# Reshaping a nanobody against a DUF86 domain-containing protein

The target was a DUF86 domain-containing protein from Oceanospirillales, or possibly one domain of it. The site comprised two helical stretches and the aspartate-rich loop between them.

Target sequence: MTDVELAIIDQFIVRFSKLQDAMGAKLFPNVLALTQEHGDLPTFIDKVNKLEKIGAIESASAWLRLREMRNQFAHDYPDDPEIQAGLLNKAYGMADDLLDCLSHIKVFSEPYRAM

Starting nanobody: EVQLVESGGGVVQPGGSLRLSCAASGSISSFNILAWYRQAPGKQRELVALIGDGDITYSADSVKGRFTISRVNAKDTVYLQMNSLRPEDTALYYCYMWRRRGGSQYKYWGQGTLVTVSS

The predicted pose of the binder on its target:
Amino acid sequence: MTDVELAIIDQFIVRFSKLQDAMGAKLFPNVLALTQEHGDLPTFIDKVNKLEKIGAIESASAWLRLREMRNQFAHDYPDDPEIQAGLLNKAYGMADDLLDCLSHIKVFSEPYRAM
Amino acid sequence: EVQLVESGGGVVQPGGSLRLSCAASGSISSFNILAWYRQAPGKQRELVALIGDGDITYSADSVKGRFTISRVNAKDTVYLQMNSLRPEDTALYYCYMWRRRGGSQYKYWGQGTLVTVSS
Repeated sequence: MTDVELAIIDQFIVRFSKLQDAMGAKLFPNVLALTQEHGDLPTFIDKVNKLEKIGAIESASAWLRLREMRNQFAHDYPDDPEIQAGLLNKAYGMADDLLDCLSHIKVFSEPYRAM
Repeated sequence: EVQLVESGGGVVQPGGSLRLSCAASGSISSFNILAWYRQAPGKQRELVALIGDGDITYSADSVKGRFTISRVNAKDTVYLQMNSLRPEDTALYYCYMWRRRGGSQYKYWGQGTLVTVSS
């Protein structure tokens, strides 16, 4: 029972982390540059807060919370099928949340790309 | 060794509310999973709700929208807010905490607090 569920959770953490890291390392700086907001933002948190202020993301704290929540999946899990199933269901919701953030940025960026 | 003590159980009418508390004898911030389970007479123990890193939460379908798990690390306490209670919620409710430390897994159980929902 749990081997398939454990494999899905492991794949989730790999794909979620890769997407979130690409958003932080590539997408966020590119959006800031596209909107001419990239100067004088020395920390990553400064960049995320600026993206919220200009409306590129809905919530800096929610995005950062998703990064904290993924830590739950970087460790071994309790040997309890109900906890493992609950974590799998939650991982699905986190993936939706991250993809919603990505979709919001795409809509936000469309007018700047037409310029 | 961490000891867990539940409180807040009692008798309540259907539609009522209760708030369960689980006080830990040590810091709960070191745990990766904090949870509530319940066991009705003659039935298997079942997960009710959990809270983990980054305050990730999950609730069983049978209680979703009615029960909310939360924690206050400064008080070393985990809570279960139980609203819109039904007779089928009658059970002994257990606090559970789990952590990984130094490659080993540690899990702790409380002794339970009884919730009775009677019409």

All structures and binding outcomes here were computed, and none has experimental support. Each mutant of the binder was compared with the parent sequence, meaning the best design up to that point. The starting nanobody could not be placed reliably on the target.

## 1. Positions 54 and 96

Gly54 to Ala in CDR2, with Tyr96 to Pro in CDR3, was disfavored by the calculation. Neither design had a dependable pose, so contacts could not explain this. Proline lacks a backbone NH and may have disturbed the strand entering CDR3. The starting sequence was kept.

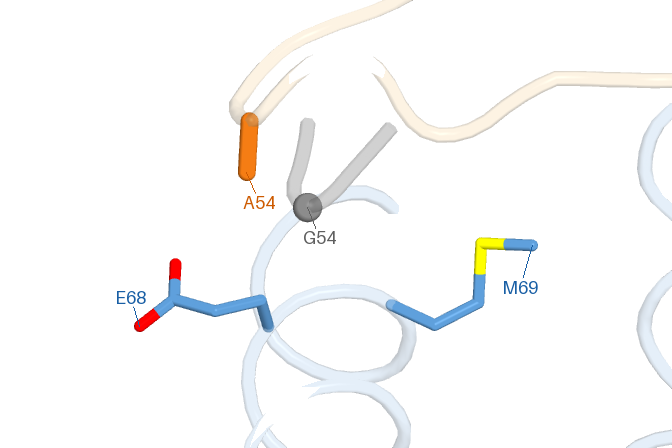
Binder Gly54 to Ala is shown with the old residue in gray, the new in orange, and target Glu68 and Met69 in blue. Throughout, dashed lines are the polar contacts of just the one model drawn; a bond that most other predictions lack is treated as absent in the text.

## 2. Positions 50 and 54

With Leu50 to Phe and Gly54 to Arg, both in CDR2, predicted affinity rose. A defined pose emerged, with Phe50 against target Ile83, Gly86 and Leu87. Arg54 formed a salt bridge with target Glu68, lay along Asn71 and Gln72, and made backbone hydrogen bonds with Arg65 and Gln72. A ring on a nonpolar patch and a matched charge pair could both have contributed. This mutant became the parent sequence.

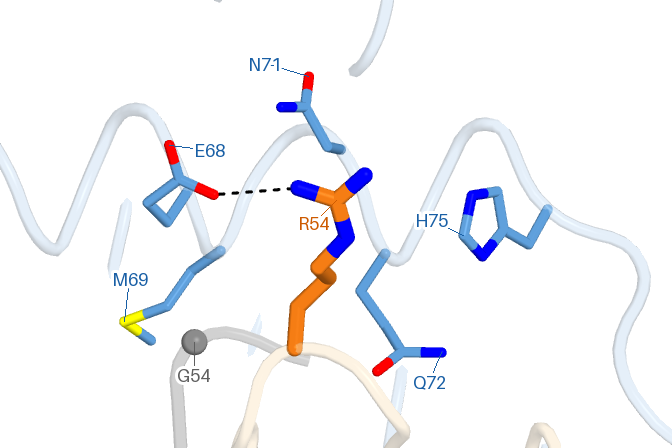
Binder Gly54 to Arg is shown with target Glu68, Asn71 and Gln72.

## 3. Positions 54 and 55

Arg54 to Phe and Asp55 to Ser left predicted affinity about level. Phe54 traded the salt bridge for packing against target Glu68, Asn71, Gln72 and His75, while Ser55 lost the backbone bond to Arg65. Binder Asp53 lost a hydrogen bond to target Gln72, but binder Asn32 gained one to the target's Asp76 backbone. The exchanges apparently balanced, and neither replacement was kept.

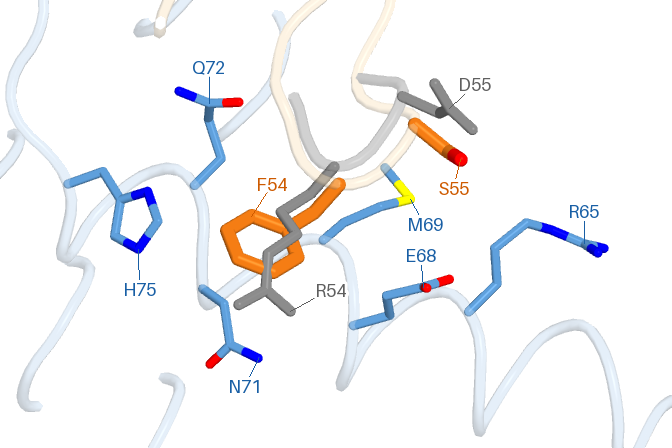
Binder Arg54 to Phe and Asp55 to Ser appear with target Arg65, Glu68 and Gln72.

## 4. Positions 32 and 56

Asn32 to Thr in CDR1 and Ile56 to Val in CDR2 were together expected to help. Thr32, like the asparagine, only grazed target Gln72 and Asp76. Val56 still rested on target Met69, Gln72 and Lys90 but no longer reached Phe73. These contacts offered no clear reason for the gain. Both replacements were carried forward.

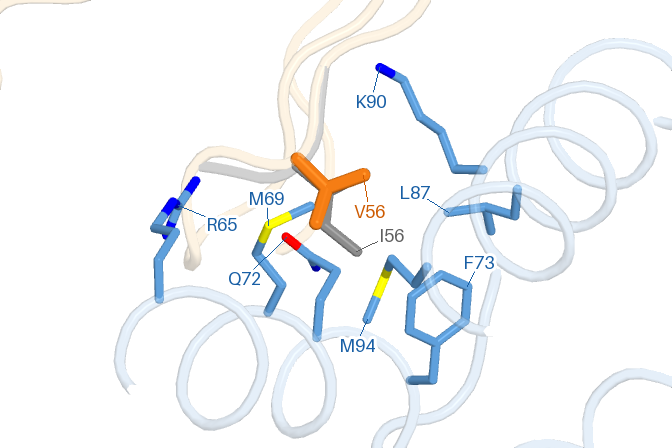
Binder Ile56 to Val is shown with target Met69, Gln72, Phe73 and Lys90.

## 5. Positions 50 and 105

With Phe50 to Leu and, in CDR3, Gln105 to Tyr, predicted affinity fell. Leu50 touched target Ile83 but gave up Gly86 and Leu87. Where the glutamine had skimmed the target loop, Tyr105 packed against and hydrogen-bonded to its Asp76, and binder Tyr58 gained contact with target Asn89. Lost nonpolar coverage may have outweighed these additions, although either replacement could have been responsible. The parent sequence stood.

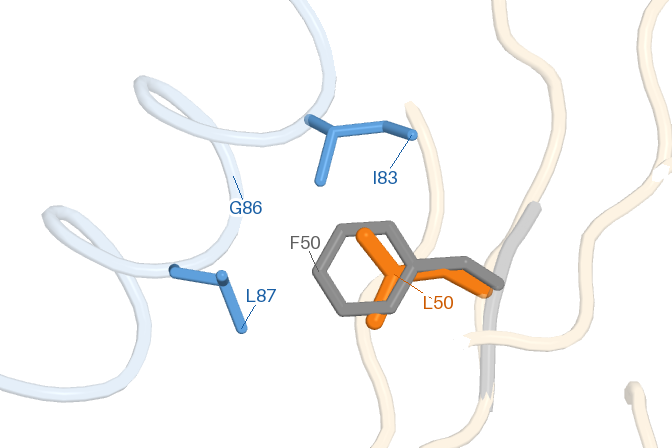
Binder Phe50 to Leu is shown with target Ile83, Gly86 and Leu87.

## 6. Positions 58 and 105

Tyr58 to Ile in CDR2, with Gln105 to Phe, made the nanobody less likely to bind, by the model. Ile58 kept the contact with target Gly86 and added Lys90, while Phe105 left the glutamine's light loop contacts to lean on target Asp76. The added packing did not explain the decline, and the mutant was dropped.

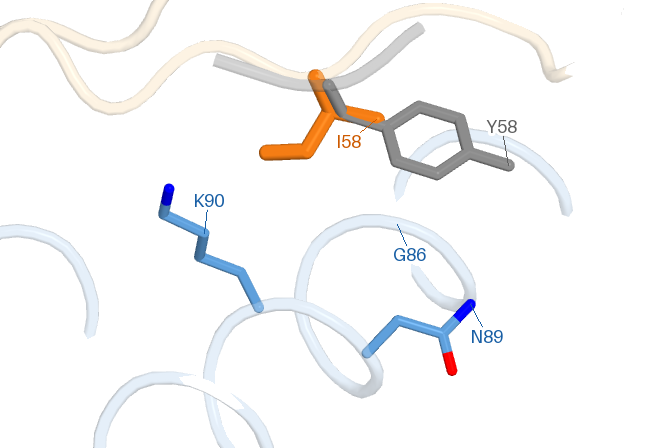
Binder Tyr58 to Ile appears with target Gly86, Asn89 and Lys90.

## 7. Positions 50 and 52

Phe50 to Ser and Gly52 to His, both in CDR2, were strongly disfavored by the calculation. No reliable pose remained. A small polar serine presumably could not cover target Ile83, Gly86 and Leu87, though histidine, replacing a glycine that had brushed target Gln72, may also have fitted poorly. Neither was retained.

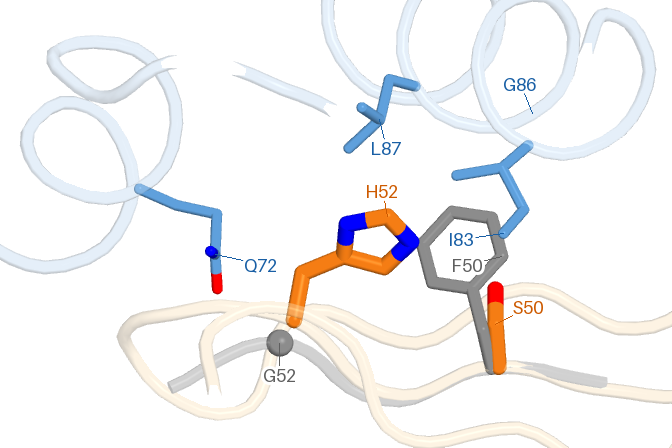
Binder Phe50 to Ser and Gly52 to His are overlaid on the earlier pose, with target Gln72, Ile83 and Leu87.

## 8. Positions 55 and 107

Asp55 to Gly, with Lys107 to Arg in CDR3, made no appreciable difference to predicted affinity. Gly55 lost the backbone hydrogen bond to target Arg65. Arg107 preserved the lysine's salt bridge to target Asp79 and added Asp80, as its broad guanidinium group allows. One change may have offset the other, and the parent sequence stayed.

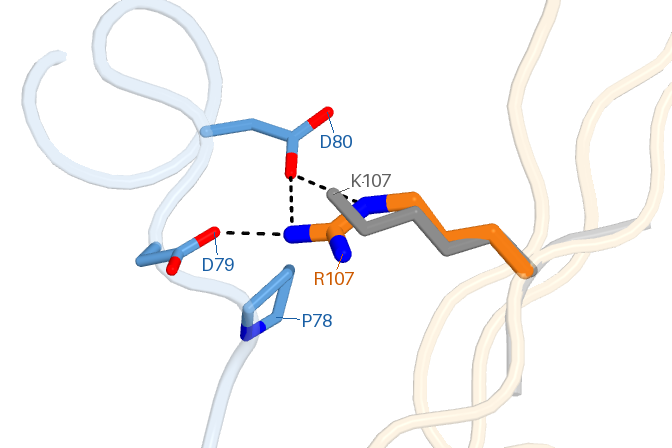
Binder Lys107 to Arg is shown with target Pro78, Asp79 and Asp80.

## 9. Positions 50 and 54

After Phe50 to Leu and Arg54 to Asp, predicted affinity fell sharply. The binder could no longer be placed with confidence. In the parent's pose, aspartate would have brought a negative charge toward target Glu68, the arginine's former partner, probably compounding the loss of the ring from the nonpolar patch. The mutant was discarded.

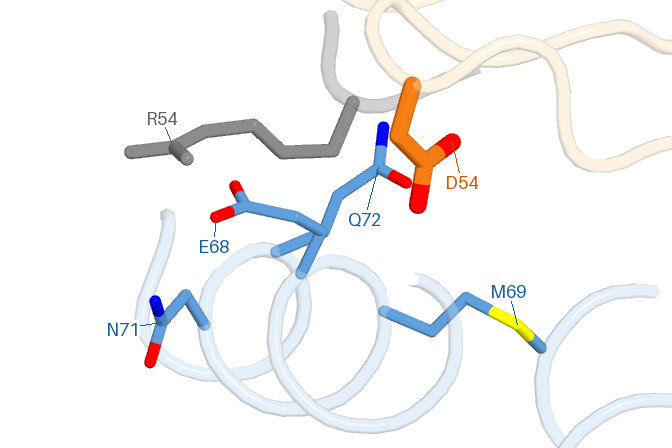
Binder Arg54 to Asp appears with target Glu68, Asn71 and Gln72.

## 10. Positions 54 and 98

Arg54 to Gly, with Trp98 to Tyr in CDR3, was expected to hurt. Gly54 surrendered the salt bridge to target Glu68, and neighboring contacts with Gln72 were rearranged. Tyr98 kept target Asp76 and Pro78, adding a hydrogen bond to the former, but lost Tyr77. Either the missing charge or the smaller ring could have mattered. The parent sequence was unchanged.

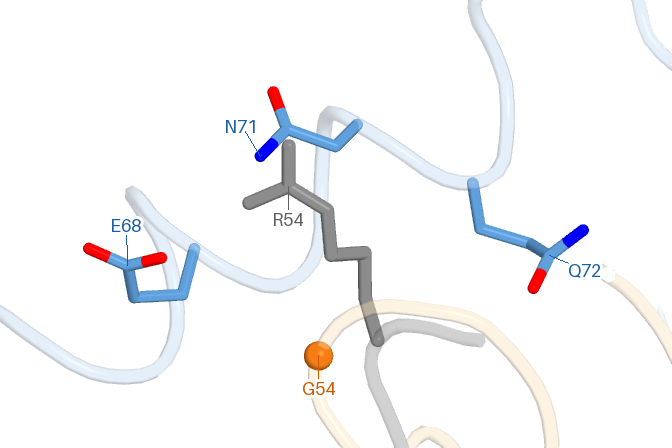
Binder Arg54 to Gly is shown with target Glu68, Asn71 and Gln72.

## 11. Positions 52 and 54

Gly52 to Tyr and Arg54 to Trp were favored by the calculation. Where glycine had offered almost nothing, Tyr52 nestled against target Phe73, Tyr77 and Leu87 and hydrogen-bonded to the Asp76 backbone. Trp54 kept only a backbone bond to target Gln72, but binder Asp55 gained a salt bridge with target Arg65. Tyrosine's ring and polar tip plausibly suited this spot, though its effect was not isolated. Both replacements entered the parent sequence.

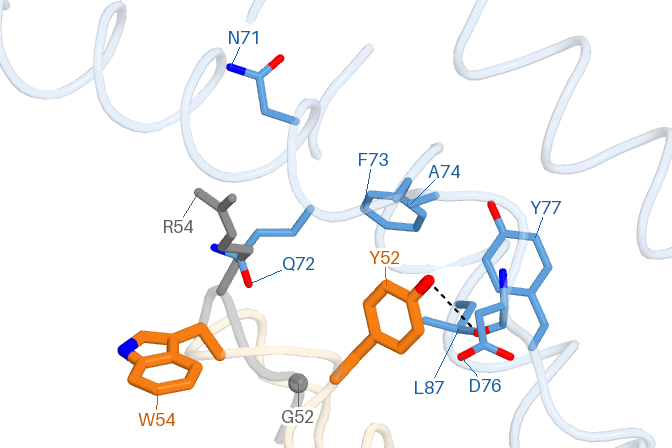
Binder Gly52 to Tyr and Arg54 to Trp appear with target Gln72, Phe73, Asp76, Tyr77 and Leu87.

## 12. Positions 53 and 54

With Asp53 to Glu and Trp54 to Arg, predicted affinity increased. Glu53 lay against target Gln72 as the aspartate had. Arg54 recovered both the salt bridge to target Glu68 and its packing on Gln72, now alongside binder Tyr52. That recovery seemed the likelier explanation, though a contribution from Glu53 could not be excluded. Both were carried forward.

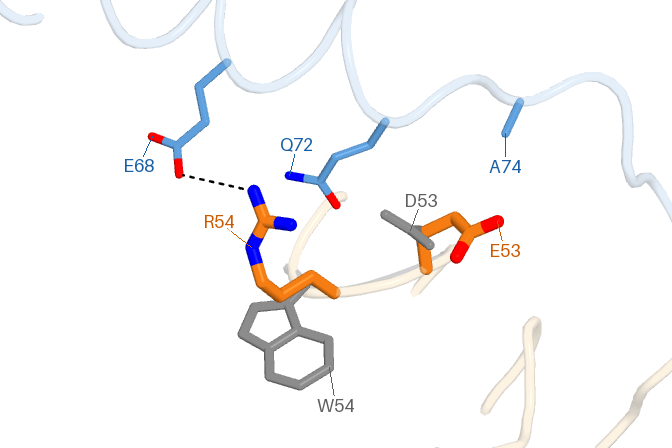
Binder Asp53 to Glu and Trp54 to Arg are shown with target Glu68, Gln72 and Ala74.

## 13. Positions 52 and 55

Tyr52 to Val and Asp55 to Tyr were expected to hurt considerably. Val52 made only glancing contacts, losing the ring's packing and its hydrogen bonds to the target backbone at Ala74 and Asp76. Tyr55 rested on target Gln72 without the aspartate's hydrogen bonds or its salt bridge to Arg65. Binder Thr32 and Arg100 also lost hydrogen bonds to the target loop, suggesting that the disruption spread. The parent sequence was kept.

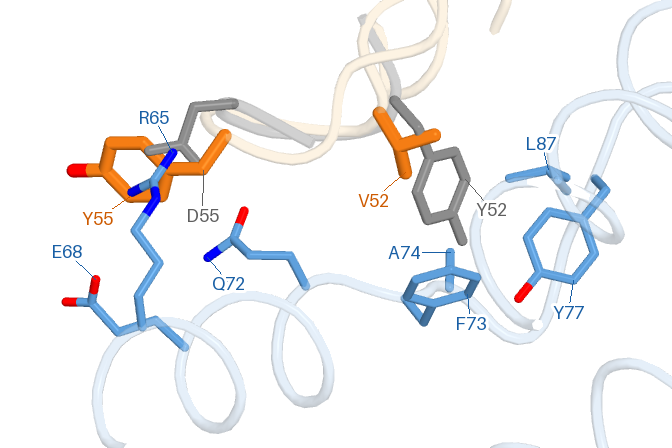
Binder Tyr52 to Val and Asp55 to Tyr appear with target Arg65, Gln72, Phe73 and Tyr77.

## 14. Positions 52 and 58

The mutant carrying Tyr52 to Ile and Tyr58 to Leu was far less likely to bind, by the model. The pose shifted: Ile52 sat on target Gly86 and Leu87, away from Phe73 and Tyr77, and Leu58 lost Gly86 without finding a lasting partner. Binder Leu47 also let go of target Glu82. Hydrophobicity alone apparently could not substitute for this pair of tyrosines, and both stayed.

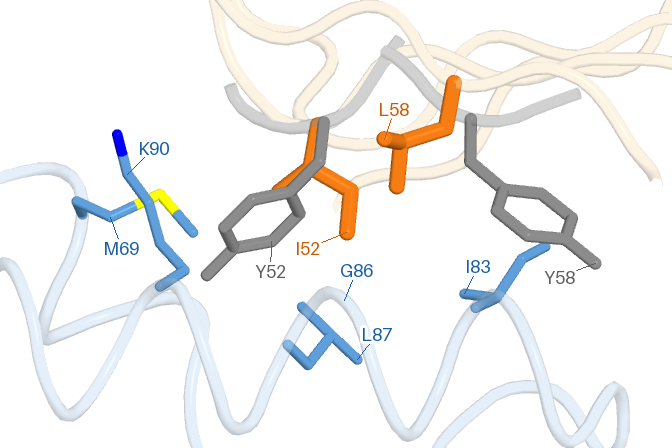
Binder Tyr52 to Ile and Tyr58 to Leu are shown with target Gly86, Leu87 and Lys90, the old binder overlaid on the new pose.

## 15. Positions 50 and 58

Phe50 to Leu and Tyr58 to Trp were roughly neutral in the calculation. Leu50 again reached only target Ile83, while Trp58 kept Gly86 and extended onto Lys90. The larger indole may have compensated for the smaller leucine, so Phe50 was not indispensable in this setting. The mutant was not adopted.

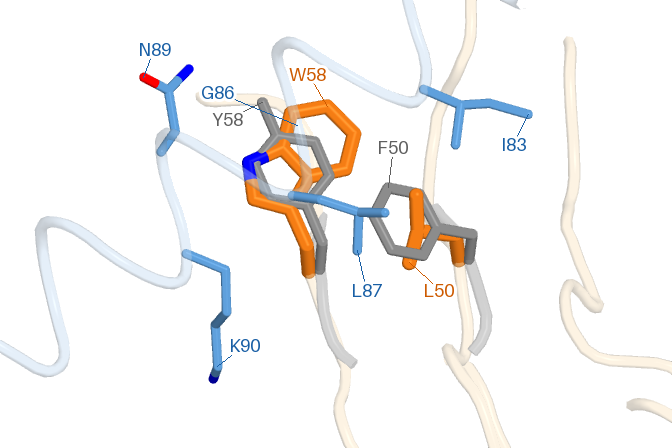
Binder Phe50 to Leu and Tyr58 to Trp appear with target Ile83, Gly86, Leu87 and Lys90.

## 16. Positions 50 and 55

With Phe50 to Tyr and Asp55 to Pro, predicted affinity decreased steeply. No trustworthy pose was left to inspect. The added hydroxyl may have suited the target's nonpolar patch poorly, or proline may have distorted CDR2 while removing the aspartate's bonds to target Arg65 and Gln72. The parent sequence stood.

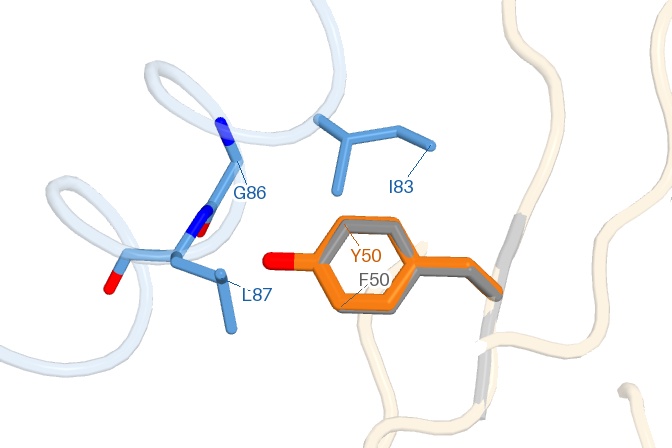
Binder Phe50 to Tyr is overlaid on the earlier pose, with target Ile83, Gly86 and Leu87.

## 17. Positions 52 and 56

Tyr52 to Asp and Val56 to Gly were disfavored by the calculation. Asp52 hydrogen-bonded to target Tyr77 and the Ala74 backbone but lost the packing on Phe73, Tyr77 and Leu87. Gly56 gave up target Met69 and Phe73 and scarcely reached Gln72 and Lys90. The polar bonds may explain why this decline was milder than in the Val52 and Ile52 mutants, although the accompanying replacements differed. Neither change was kept.

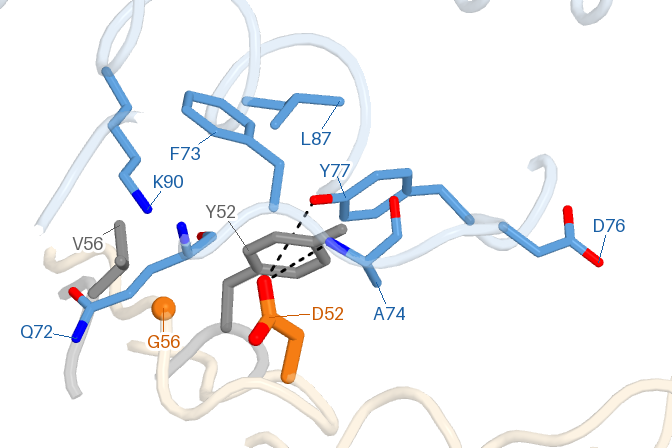
Binder Tyr52 to Asp and Val56 to Gly are shown with target Phe73, Ala74, Tyr77 and Lys90.

## 18. Positions 52 and 54

Tyr52 to Ile and Arg54 to Gly caused a large fall in predicted affinity. Ile52 retained only target Phe73, and Gly54 lost the salt bridge to Glu68. Binder Asp55 also lost its salt bridge to target Arg65, suggesting that these CDR2 contacts depended on one another. The mutant was set aside.

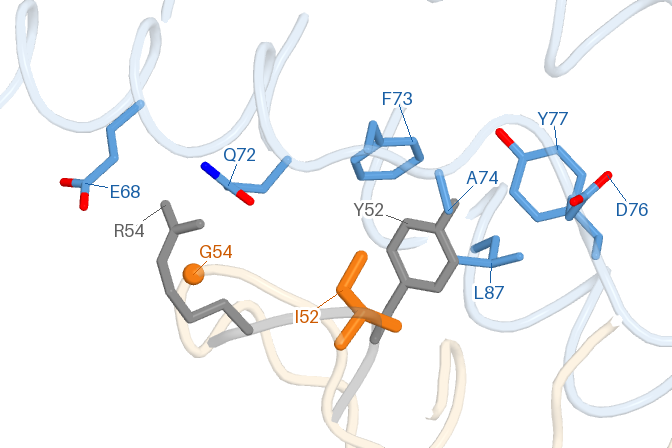
Binder Tyr52 to Ile and Arg54 to Gly appear with target Glu68, Gln72, Phe73 and Tyr77.

## What the predictions favored

The best design was mutant 12, which had a confidently modelled interface and was far more likely to bind, by the model, than the start. It carried Asn32 to Thr, Leu50 to Phe, Gly52 to Tyr, Asp53 to Glu, Gly54 to Arg and Ile56 to Val.

Final nanobody: EVQLVESGGGVVQPGGSLRLSCAASGSISSFTILAWYRQAPGKQRELVAFIYERDVTYSADSVKGRFTISRVNAKDTVYLQMNSLRPEDTALYYCYMWRRRGGSQYKYWGQGTLVTVSS

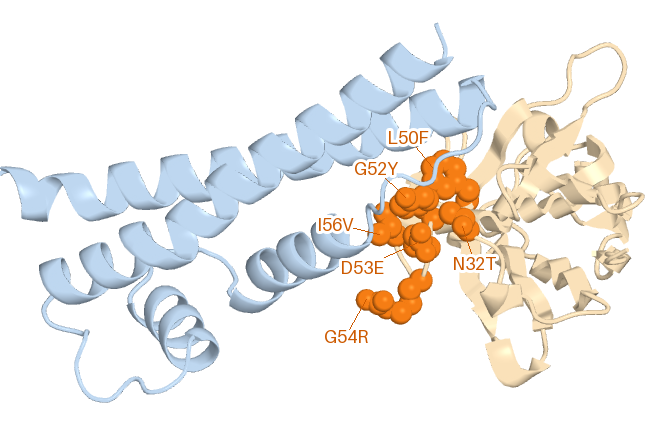
The final complex is shown with the target in pale blue, the binder in pale orange, and side chains differing from the start as orange spheres.

CDR2 carried much of the interface. The predictions favored phenylalanine at 50 over target Ile83, Gly86 and Leu87, and tyrosine at 52 to combine packing on target Phe73, Tyr77 and Leu87 with hydrogen bonds to the loop backbone. Beside them, binder Arg54 and Asp55 complemented target Glu68 and Arg65, while the backbone there bonded to target Gln72. A compact hydrophobe at 56 and an aromatic at 58 completed this surface.

Around it, binder Thr32, Trp98, Arg100, Gln105 and Lys107 met the acidic target loop from Asp76 to Asp79 with hydrogen bonds, a broad ring and positive charges. Framework residues Tyr37 and Leu47 engaged target Asp80 and Glu82, respectively.

The predictions disfavored mutants with serine or tyrosine at 50, aliphatic residues or aspartate in place of Tyr52, glycine or aspartate in place of Arg54, proline or tyrosine at 55, and aromatics at 105. Leucine at 50 and aromatics at 54 were tolerated with certain partners. Because every mutant carried two replacements, each of these preferences remained an inference from pairs.